The surface this nanobody covers is a largely hydrophobic patch on an excisionase-family DNA binding domain protein from Caldicellulosiruptor acetigenus, formed by several helices, a short loop and the strand near the C-terminus. Structures and outcomes here are all computed, so each verdict on binding is a prediction, not a measurement.

Target: MEIINLQKQREKIKRATYNIEEIAKLLGVSYKLASKLVHSKGFPKIQIGRRILVPKDLFWDWLKTNPEIKI

Starting nanobody, numbered sequentially along the chain: QVQLQESGGGLVQPGGSLTLSCAASGYIADLIRDGWFRQAPGKENEGVAAIDIRDDKTTYADSVKGRFTISRDNAKDTVYLRMNSLKPEDTAIYYCASIHLDEGNGILLFYWGQGTQVTVSS

Backbone model:
């Protein structure tokens, strides 16, 4: 039961976040450009080990409030 | 800076049609992609359709393929979304978005419209 609950929590996190490759696909830009975007100053991200995850709601809110992004 | 203004939303019966427009104005950098996104209450933002400016390649969400068509009038700086065979699940706020890249200055520019409501209900 505890193992099943942990898998459900991990699945919720995956559904609540984008990785860089998903952002590249969403925006229709190269992975390199999406990576520069995600590494720009103040971009909303969570680092878990070597992985960078971007909360979906924060991603869209960031784009709406930061129309000009230095990369 | 670019301003985007959506229009064409409204209330429509299932099976009906609407055409959304998104007019761009202001100072325009190198446009690379126009698109439509939507968000229904309690749901994630969903990409609906996009058009690449260089080759006019279009992409669509599976849920709208065959029913929706994106097009662009470059002379008017306007992108359209023609929506046919509308279903209740198409009910959402529809946002147009433009992605521009100023390569000389290394600036990525995102512009969003304010959104237009589409409601499909009998």
């Amino acid at each position: 039961m505890e193992i099943i609950n942990l898998q459900k929590q991990r699945e919720k996190i995956k559904r609540a976040t984008y990785n860089i490759e998903e952002i590249a696909k969403l925006l229709g830009v190269s992975y390199k450009l999406a990576s520069k975007l995600v590494h720009s100053k103040g971009f909303p991200k969570i680092q878990i080990g070597r992985r960078i995850l971007v909360p979906k709601d924060l991603f869209w809110d960031w784009l709406k409030t930061n129309p000009e992004i230095k990369i | 800076q670019v301003q985007l203004q959506e229009s064409g939303g409204g209330l429509v019966q299932p099976g009906g049609s609407l055409t959304l427009s998104c007019a761009a104005s202001g100072y325009i950098a190198d446009l690379i992609r126009d698109g439509w996104f939507r968000q229904a209450p309690g749901k994630e933002n969903e990409g609906v359709a996009a058009i690449d400016i260089r080759d006019d390649k279009t992409t669509y969400a599976d849920s709208v393929k065959g029913r929706f068509t994106i097009s662009r009038d470059n002379a008017k700086d306007t992108v359209y979304l023609r929506m046919n065979s509308l279903k209740p699940e198409d009910t959402a706020i529809y946002y147009c978005a433009s992605i521009h890249l100023d390569e000389g200055n290394g600036i990525l520019l995102f512009y969003w419209g304010q959104g237009t409501q589409v409601t499909v209900s009998s």

In the starting design, the binder's CDR3 runs along target residues Pro67 to Ile71, held by backbone hydrogen bonds from Gly106, Leu108 and Phe110. Binder framework residues Phe37, Asn45 and Trp112 surround the target's Trp60, and binder Glu44 forms a salt bridge with target Lys56. In CDR1, Arg33 rests against target Gly28. This design is the current lead until a variant outranks it, and every change is made in the binder.

Phe110→Glu is predicted to bind more weakly than the current lead. The phenylalanine lies against target Leu27 and Leu63 while its backbone bonds to Pro67. With glutamate, the model cannot place the binder reliably, probably because a carboxylate is costly to bury among leucines.

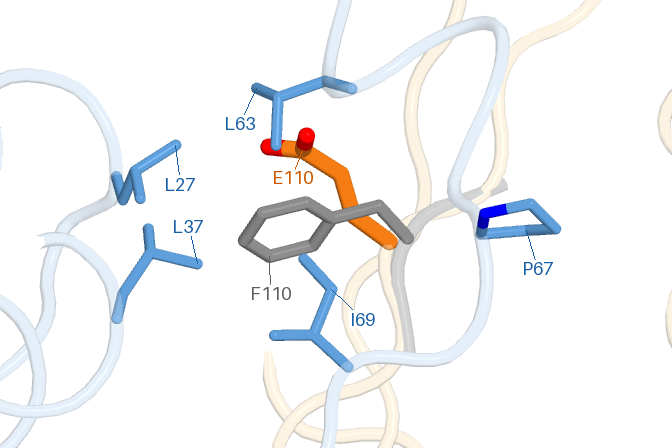
Phe110→Glu laid onto the earlier design's pose near target Leu27, Leu63 and Pro67, with the old side chain gray, the new one orange and target residues blue. The close-ups each come from a single predicted structure, whose polar contacts are dashed; the text goes by what most predictions agree on, which may be fewer bonds.

Ile32→Gly ranks about level with the current lead and is not kept. This CDR1 isoleucine only grazes target Val29, and glycine makes no consistent contact, so the side chain seems to contribute little.

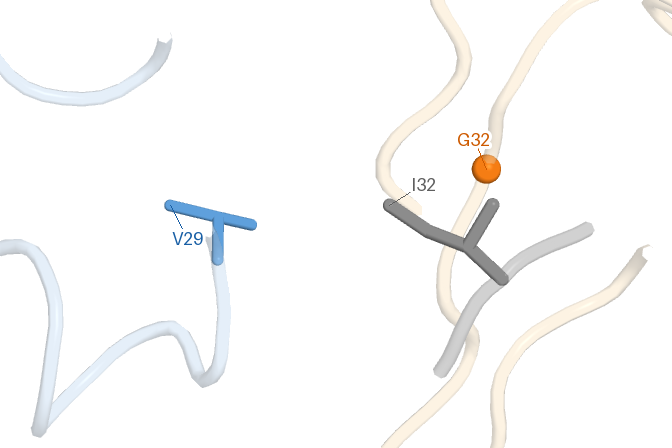
Ile32→Gly beside target Val29.

Arg33→Tyr/Leu108→Tyr scores below the current lead. Before the change, Arg33 meets target Gly28, and Leu108 sits against target Leu37 and Ile71 with its backbone bonded to Ile69. Afterwards the docking is uncertain. A tyrosine may be too bulky for the leucine's space, but either change could be responsible.

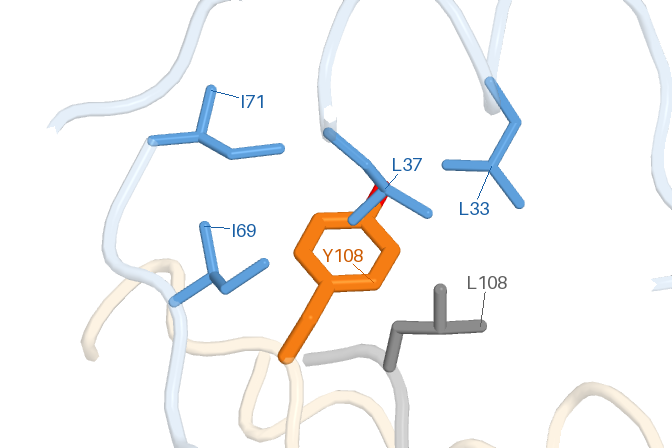
Leu108→Tyr among target Leu33, Leu37, Ile69 and Ile71.

Leu108→Tyr/Phe110→Leu is expected to be a weaker binder. It alters both the residue facing target Leu37 and Ile71 and the one facing Leu27 and Leu63, and no dependable complex emerges. Tyr108 is shared with the previous variant, which makes it a suspect, though it is not tested alone.

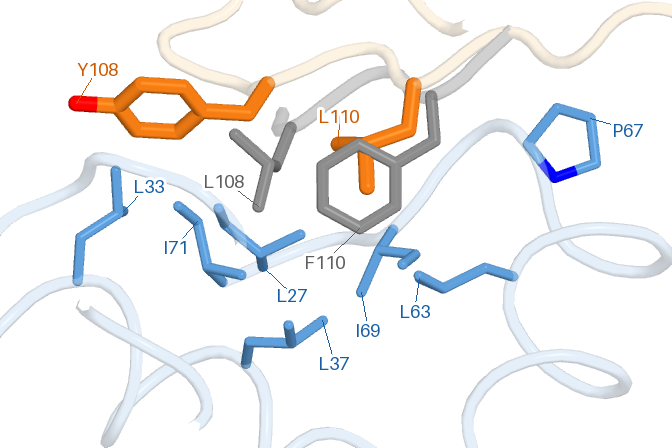
Leu108→Tyr/Phe110→Leu laid onto the earlier design's pose near target Leu27, Leu37, Leu63 and Ile71.

For Ile32→Glu/Phe110→Tyr, the prediction is diminished binding. The variant puts a charge where the binder brushed target Val29 and adds a hydroxyl to the ring by Leu27 and Leu63. Both bring polarity toward nonpolar surface, but the modeled arrangement is too uncertain to show which matters.

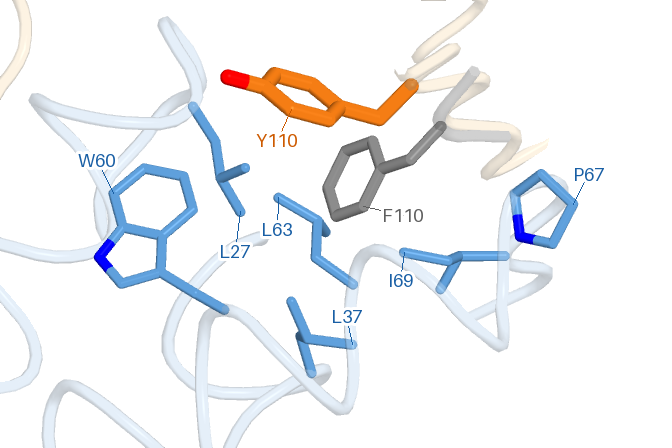
Phe110→Tyr near target Leu27, Leu37, Leu63 and Pro67.

Leu101→Arg leaves predicted binding essentially unchanged, and the current lead stays. Both side chains merely skim target Ile71 from CDR3. Elsewhere, binder Phe110 gains contact with target Trp62 and Pro67, and Trp112 makes a backbone hydrogen bond to Asn66, while Leu108 parts from Leu37. These shifts may offset one another.

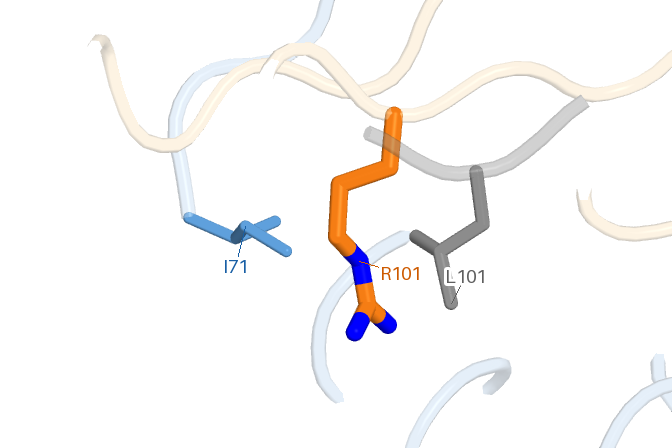
Leu101→Arg beside target Ile71.

Leu109→Val/Phe110→Val scores on a par with the current lead and is set aside. Val109 lies against target Glu68 as the leucine did. Val110 still reaches target Leu63, but loses Leu27 and the backbone bond to Pro67. In this pairing, at least, a small hydrophobic residue can stand in for the ring.

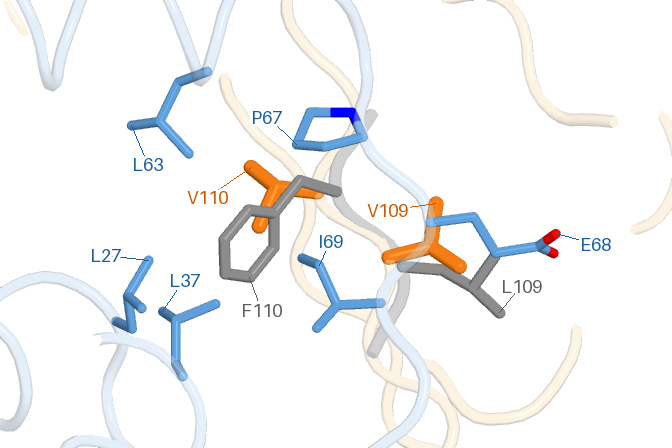
Leu109→Val/Phe110→Val near target Leu27, Leu63, Pro67 and Glu68.

Ile32→Val makes no clear difference to the ranking and is not adopted. The faint contact with target Val29 disappears, as it did with glycine, again suggesting that the interface does not rely on it.

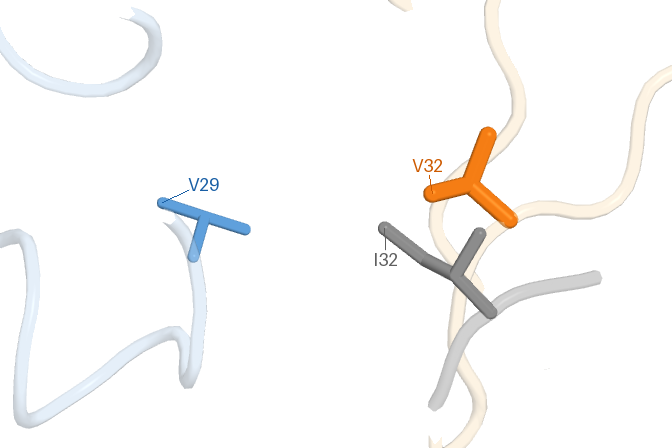
Ile32→Val beside target Val29.

Ile107→Arg is expected to bind about as well as the current lead, which remains in place. The isoleucine leans on target Glu68, and arginine forms a salt bridge with it instead. The charges match, but an ion pair near solvent competes with water and may be worth no more than the packing it replaces.

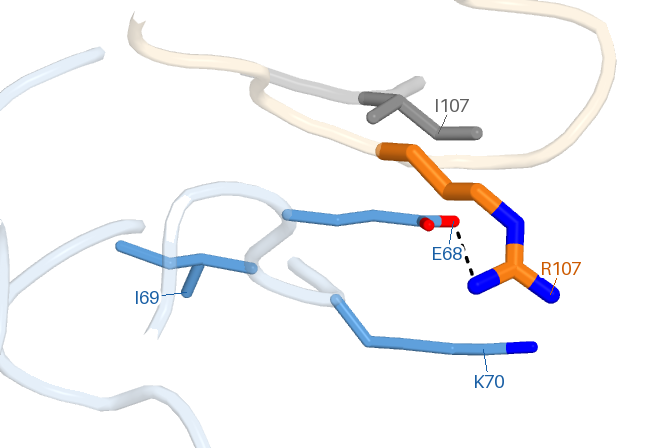
Ile107→Arg along target Glu68, Ile69 and Lys70.

Ile99→Arg/Ile107→Ala ranks worse. In the current lead, these CDR3 isoleucines touch target Leu27 and Glu68 respectively, whereas the variant has no trustworthy bound structure. A charge beside Leu27 and lost surface against Glu68 are both plausible costs, and they cannot be separated here.

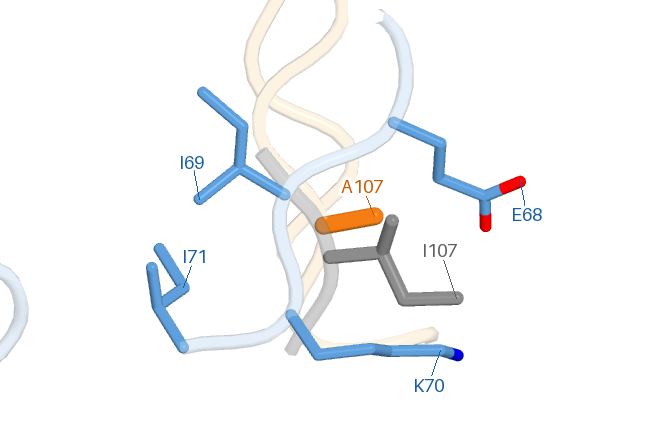
Ile107→Ala along target Glu68, Ile69, Lys70 and Ile71.

With Gly106→Arg/Phe110→Tyr, predicted binding holds steady, and neither change is kept. Arg106 preserves the backbone bond to target Ile71. Tyr110 retains the contacts with Leu27 and Leu63 and the bond to Pro67, and adds packing against Pro67 and Ile69, although binder Leu108 loses target Leu37. Tyrosine can evidently fit here, so its hydroxyl alone is an unlikely explanation for the result with Ile32→Glu.

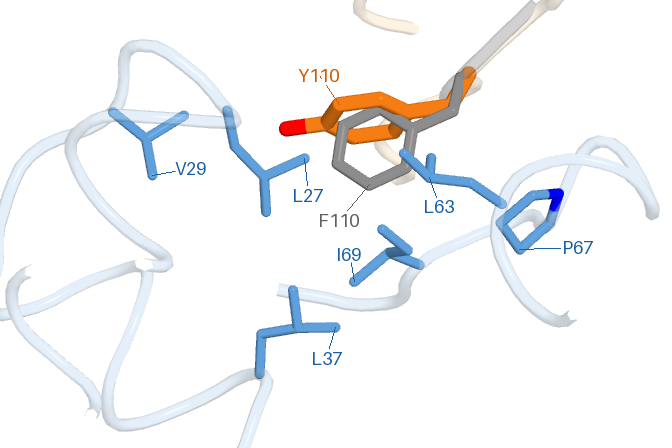
Phe110→Tyr among target Leu27, Leu63, Pro67 and Ile69.

Ile32→Gly/Gly106→Asp scores neither above nor below the current lead to any clear degree, and is dropped. Position 32 again gives up its light touch on target Val29. Asp106 keeps the backbone bond to target Ile71 and also presses against that residue, while binder Phe110 slips away from Leu27. The added contact brings no net gain.

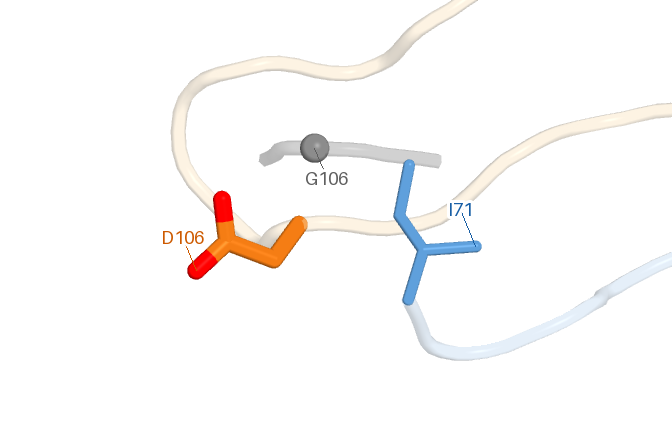
Gly106→Asp beside target Ile71.

Asp52→Asn is predicted to bind more tightly and becomes the current lead. Neither residue makes a lasting target contact from this CDR2 position, so the contacts do not explain the gain. Removing a negative charge might act on the loop's shape or on longer-range electrostatics.

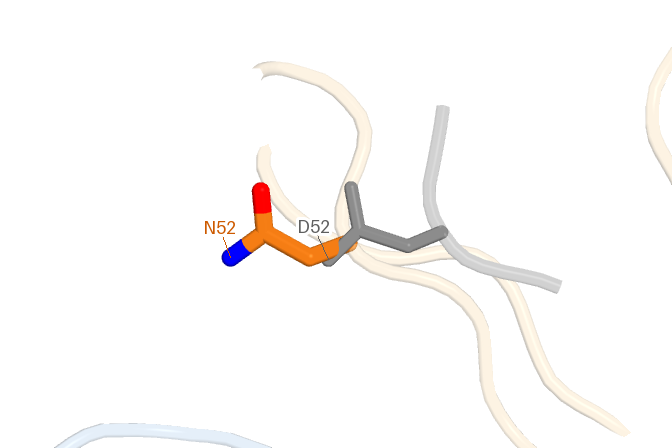
Asp52→Asn, with no target residue close enough to be drawn.

Gly106→Ile/Phe110→Tyr scores far below the current lead. There, Gly106 bonds to the backbone of target Ile71, and Phe110 touches Leu27, Leu63 and Ile69 while bonding to Pro67. The variant cannot be docked with any certainty. Since Tyr110 was tolerated once, the branched isoleucine may be hindering the strand pairing, but tyrosine could share the blame in this new background.

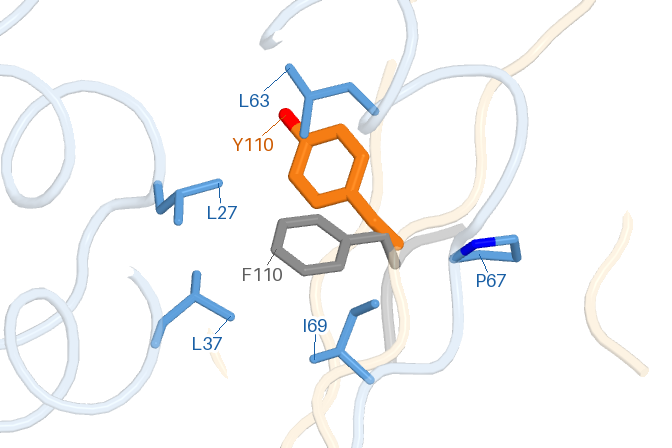
Phe110→Tyr near target Leu27, Leu63, Pro67 and Ile69.

Asn105→Arg is predicted to boost binding, and it joins Asn52 in the current lead. The asparagine lies at the fringe of target Lys70, and arginine reaches lightly toward Glu68 as well. A positive charge near that glutamate could help, though such slight contacts explain the gain only weakly.

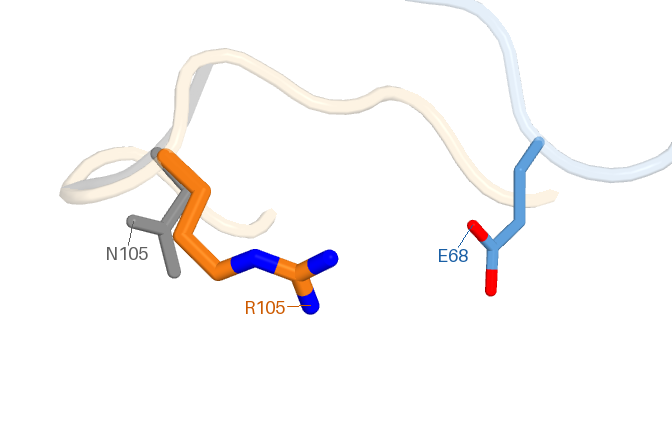
Asn105→Arg near target Glu68.

Leu108→Ile ranks much the same as the current lead and is not carried forward. The leucine now touches target Leu33, Leu37 and Ile71. Isoleucine loses Leu37 but keeps the others and the backbone bond to Ile69, while binder Leu101 picks up Leu33. The site appears to accept an aliphatic residue of similar size.

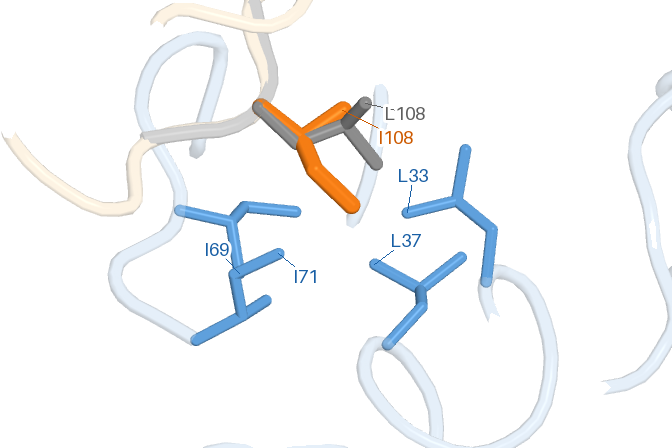
Leu108→Ile among target Leu33, Leu37, Ile69 and Ile71.

Ala50→Val/Ile107→Met is expected to be a much stronger binder and takes over as the current lead. In CDR2, Ala50 made no regular contact, but valine reaches target Leu27 and Gly28. In CDR3, Ile107 met only Glu68, whereas the longer, flexible methionine lies along Glu68, Ile69 and Lys70. Both seem to cover more target surface without adding charge, and their separate shares are unknown.

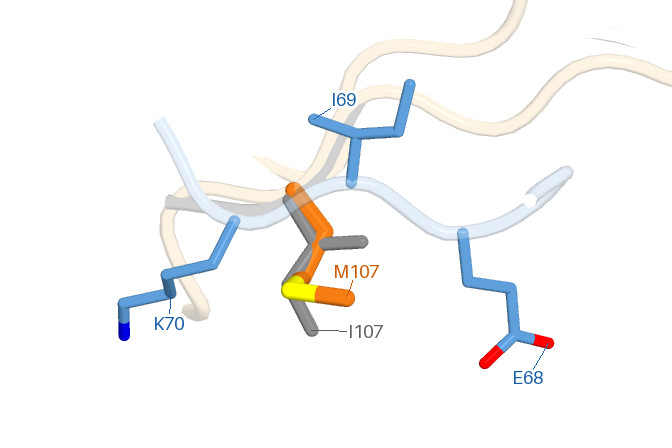
Ile107→Met along target Glu68, Ile69 and Lys70.

Gly106→Arg is predicted to bind far more weakly than the current lead and is discarded. Arginine keeps the backbone bond to target Ile71 and adds packing against it. Binder Phe110 gains contact with target Pro67, but Arg33 loses Gly28. These shifts hardly account for so large a drop. The same change was neutral earlier alongside Tyr110, so context probably matters: Arg106 now sits between Arg105 and Met107, where crowding or charge repulsion is possible.

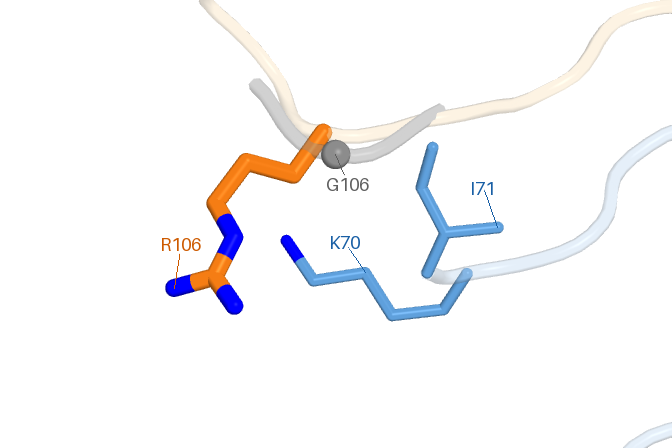
Gly106→Arg near target Lys70 and Ile71, with the old binder laid onto the new pose.

The best design overall carries Ala50→Val/Asp52→Asn/Asn105→Arg/Ile107→Met. It ranks far better than the starting design, and its interface is modeled with confidence.

Final nanobody: QVQLQESGGGLVQPGGSLTLSCAASGYIADLIRDGWFRQAPGKENEGVAVINIRDDKTTYADSVKGRFTISRDNAKDTVYLRMNSLKPEDTAIYYCASIHLDEGRGMLLFYWGQGTQVTVSS

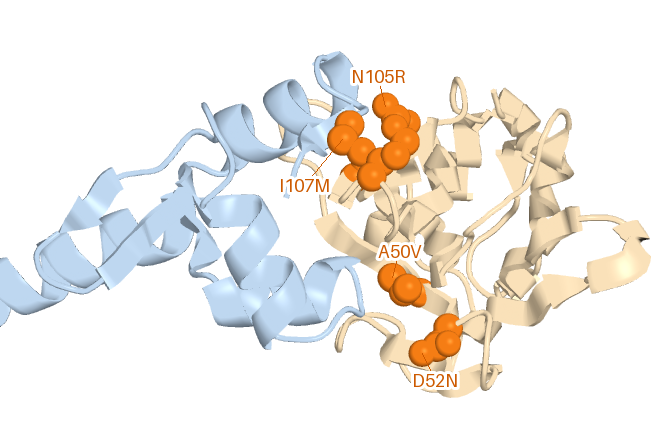
The whole final complex, with the target pale blue, the binder pale orange and the side chains that differ from the start as orange spheres.

For this target, the predictions favor a CDR3 that pairs with Pro67, Ile69 and Ile71 through the backbone of binder positions 110, 108 and 106. Position 110 suits a hydrophobic side chain, with phenylalanine reaching target Leu27, Leu37, Leu63 and Ile69 in the best design. Position 108 suits leucine or isoleucine. Glycine is the safest choice at 106, where no replacement is predicted to help.

Around that core, the predictions favor Val50 against target Leu27 and Gly28 together with Met107 along Glu68 to Lys70. They also favor neutral Asn52 and Arg105, which in the best design makes a backbone hydrogen bond to target Lys70. That design retains binder Arg33 at target Gly28, Ile99 at Leu27 and Leu109 at Glu68. Its framework residues Phe37, Asn45 and Trp112 still surround target Trp60, though none of these three is tested by a change.

The clearest things to avoid are glutamate at 110 and arginine at 106 between Arg105 and Met107. Tyr108, Arg99, Ile106 and Glu32 also warrant caution, although they appear only in paired changes that rank worse. Trimming position 32, placing arginine at 101 or adding a salt bridge from 107 brings no predicted gain.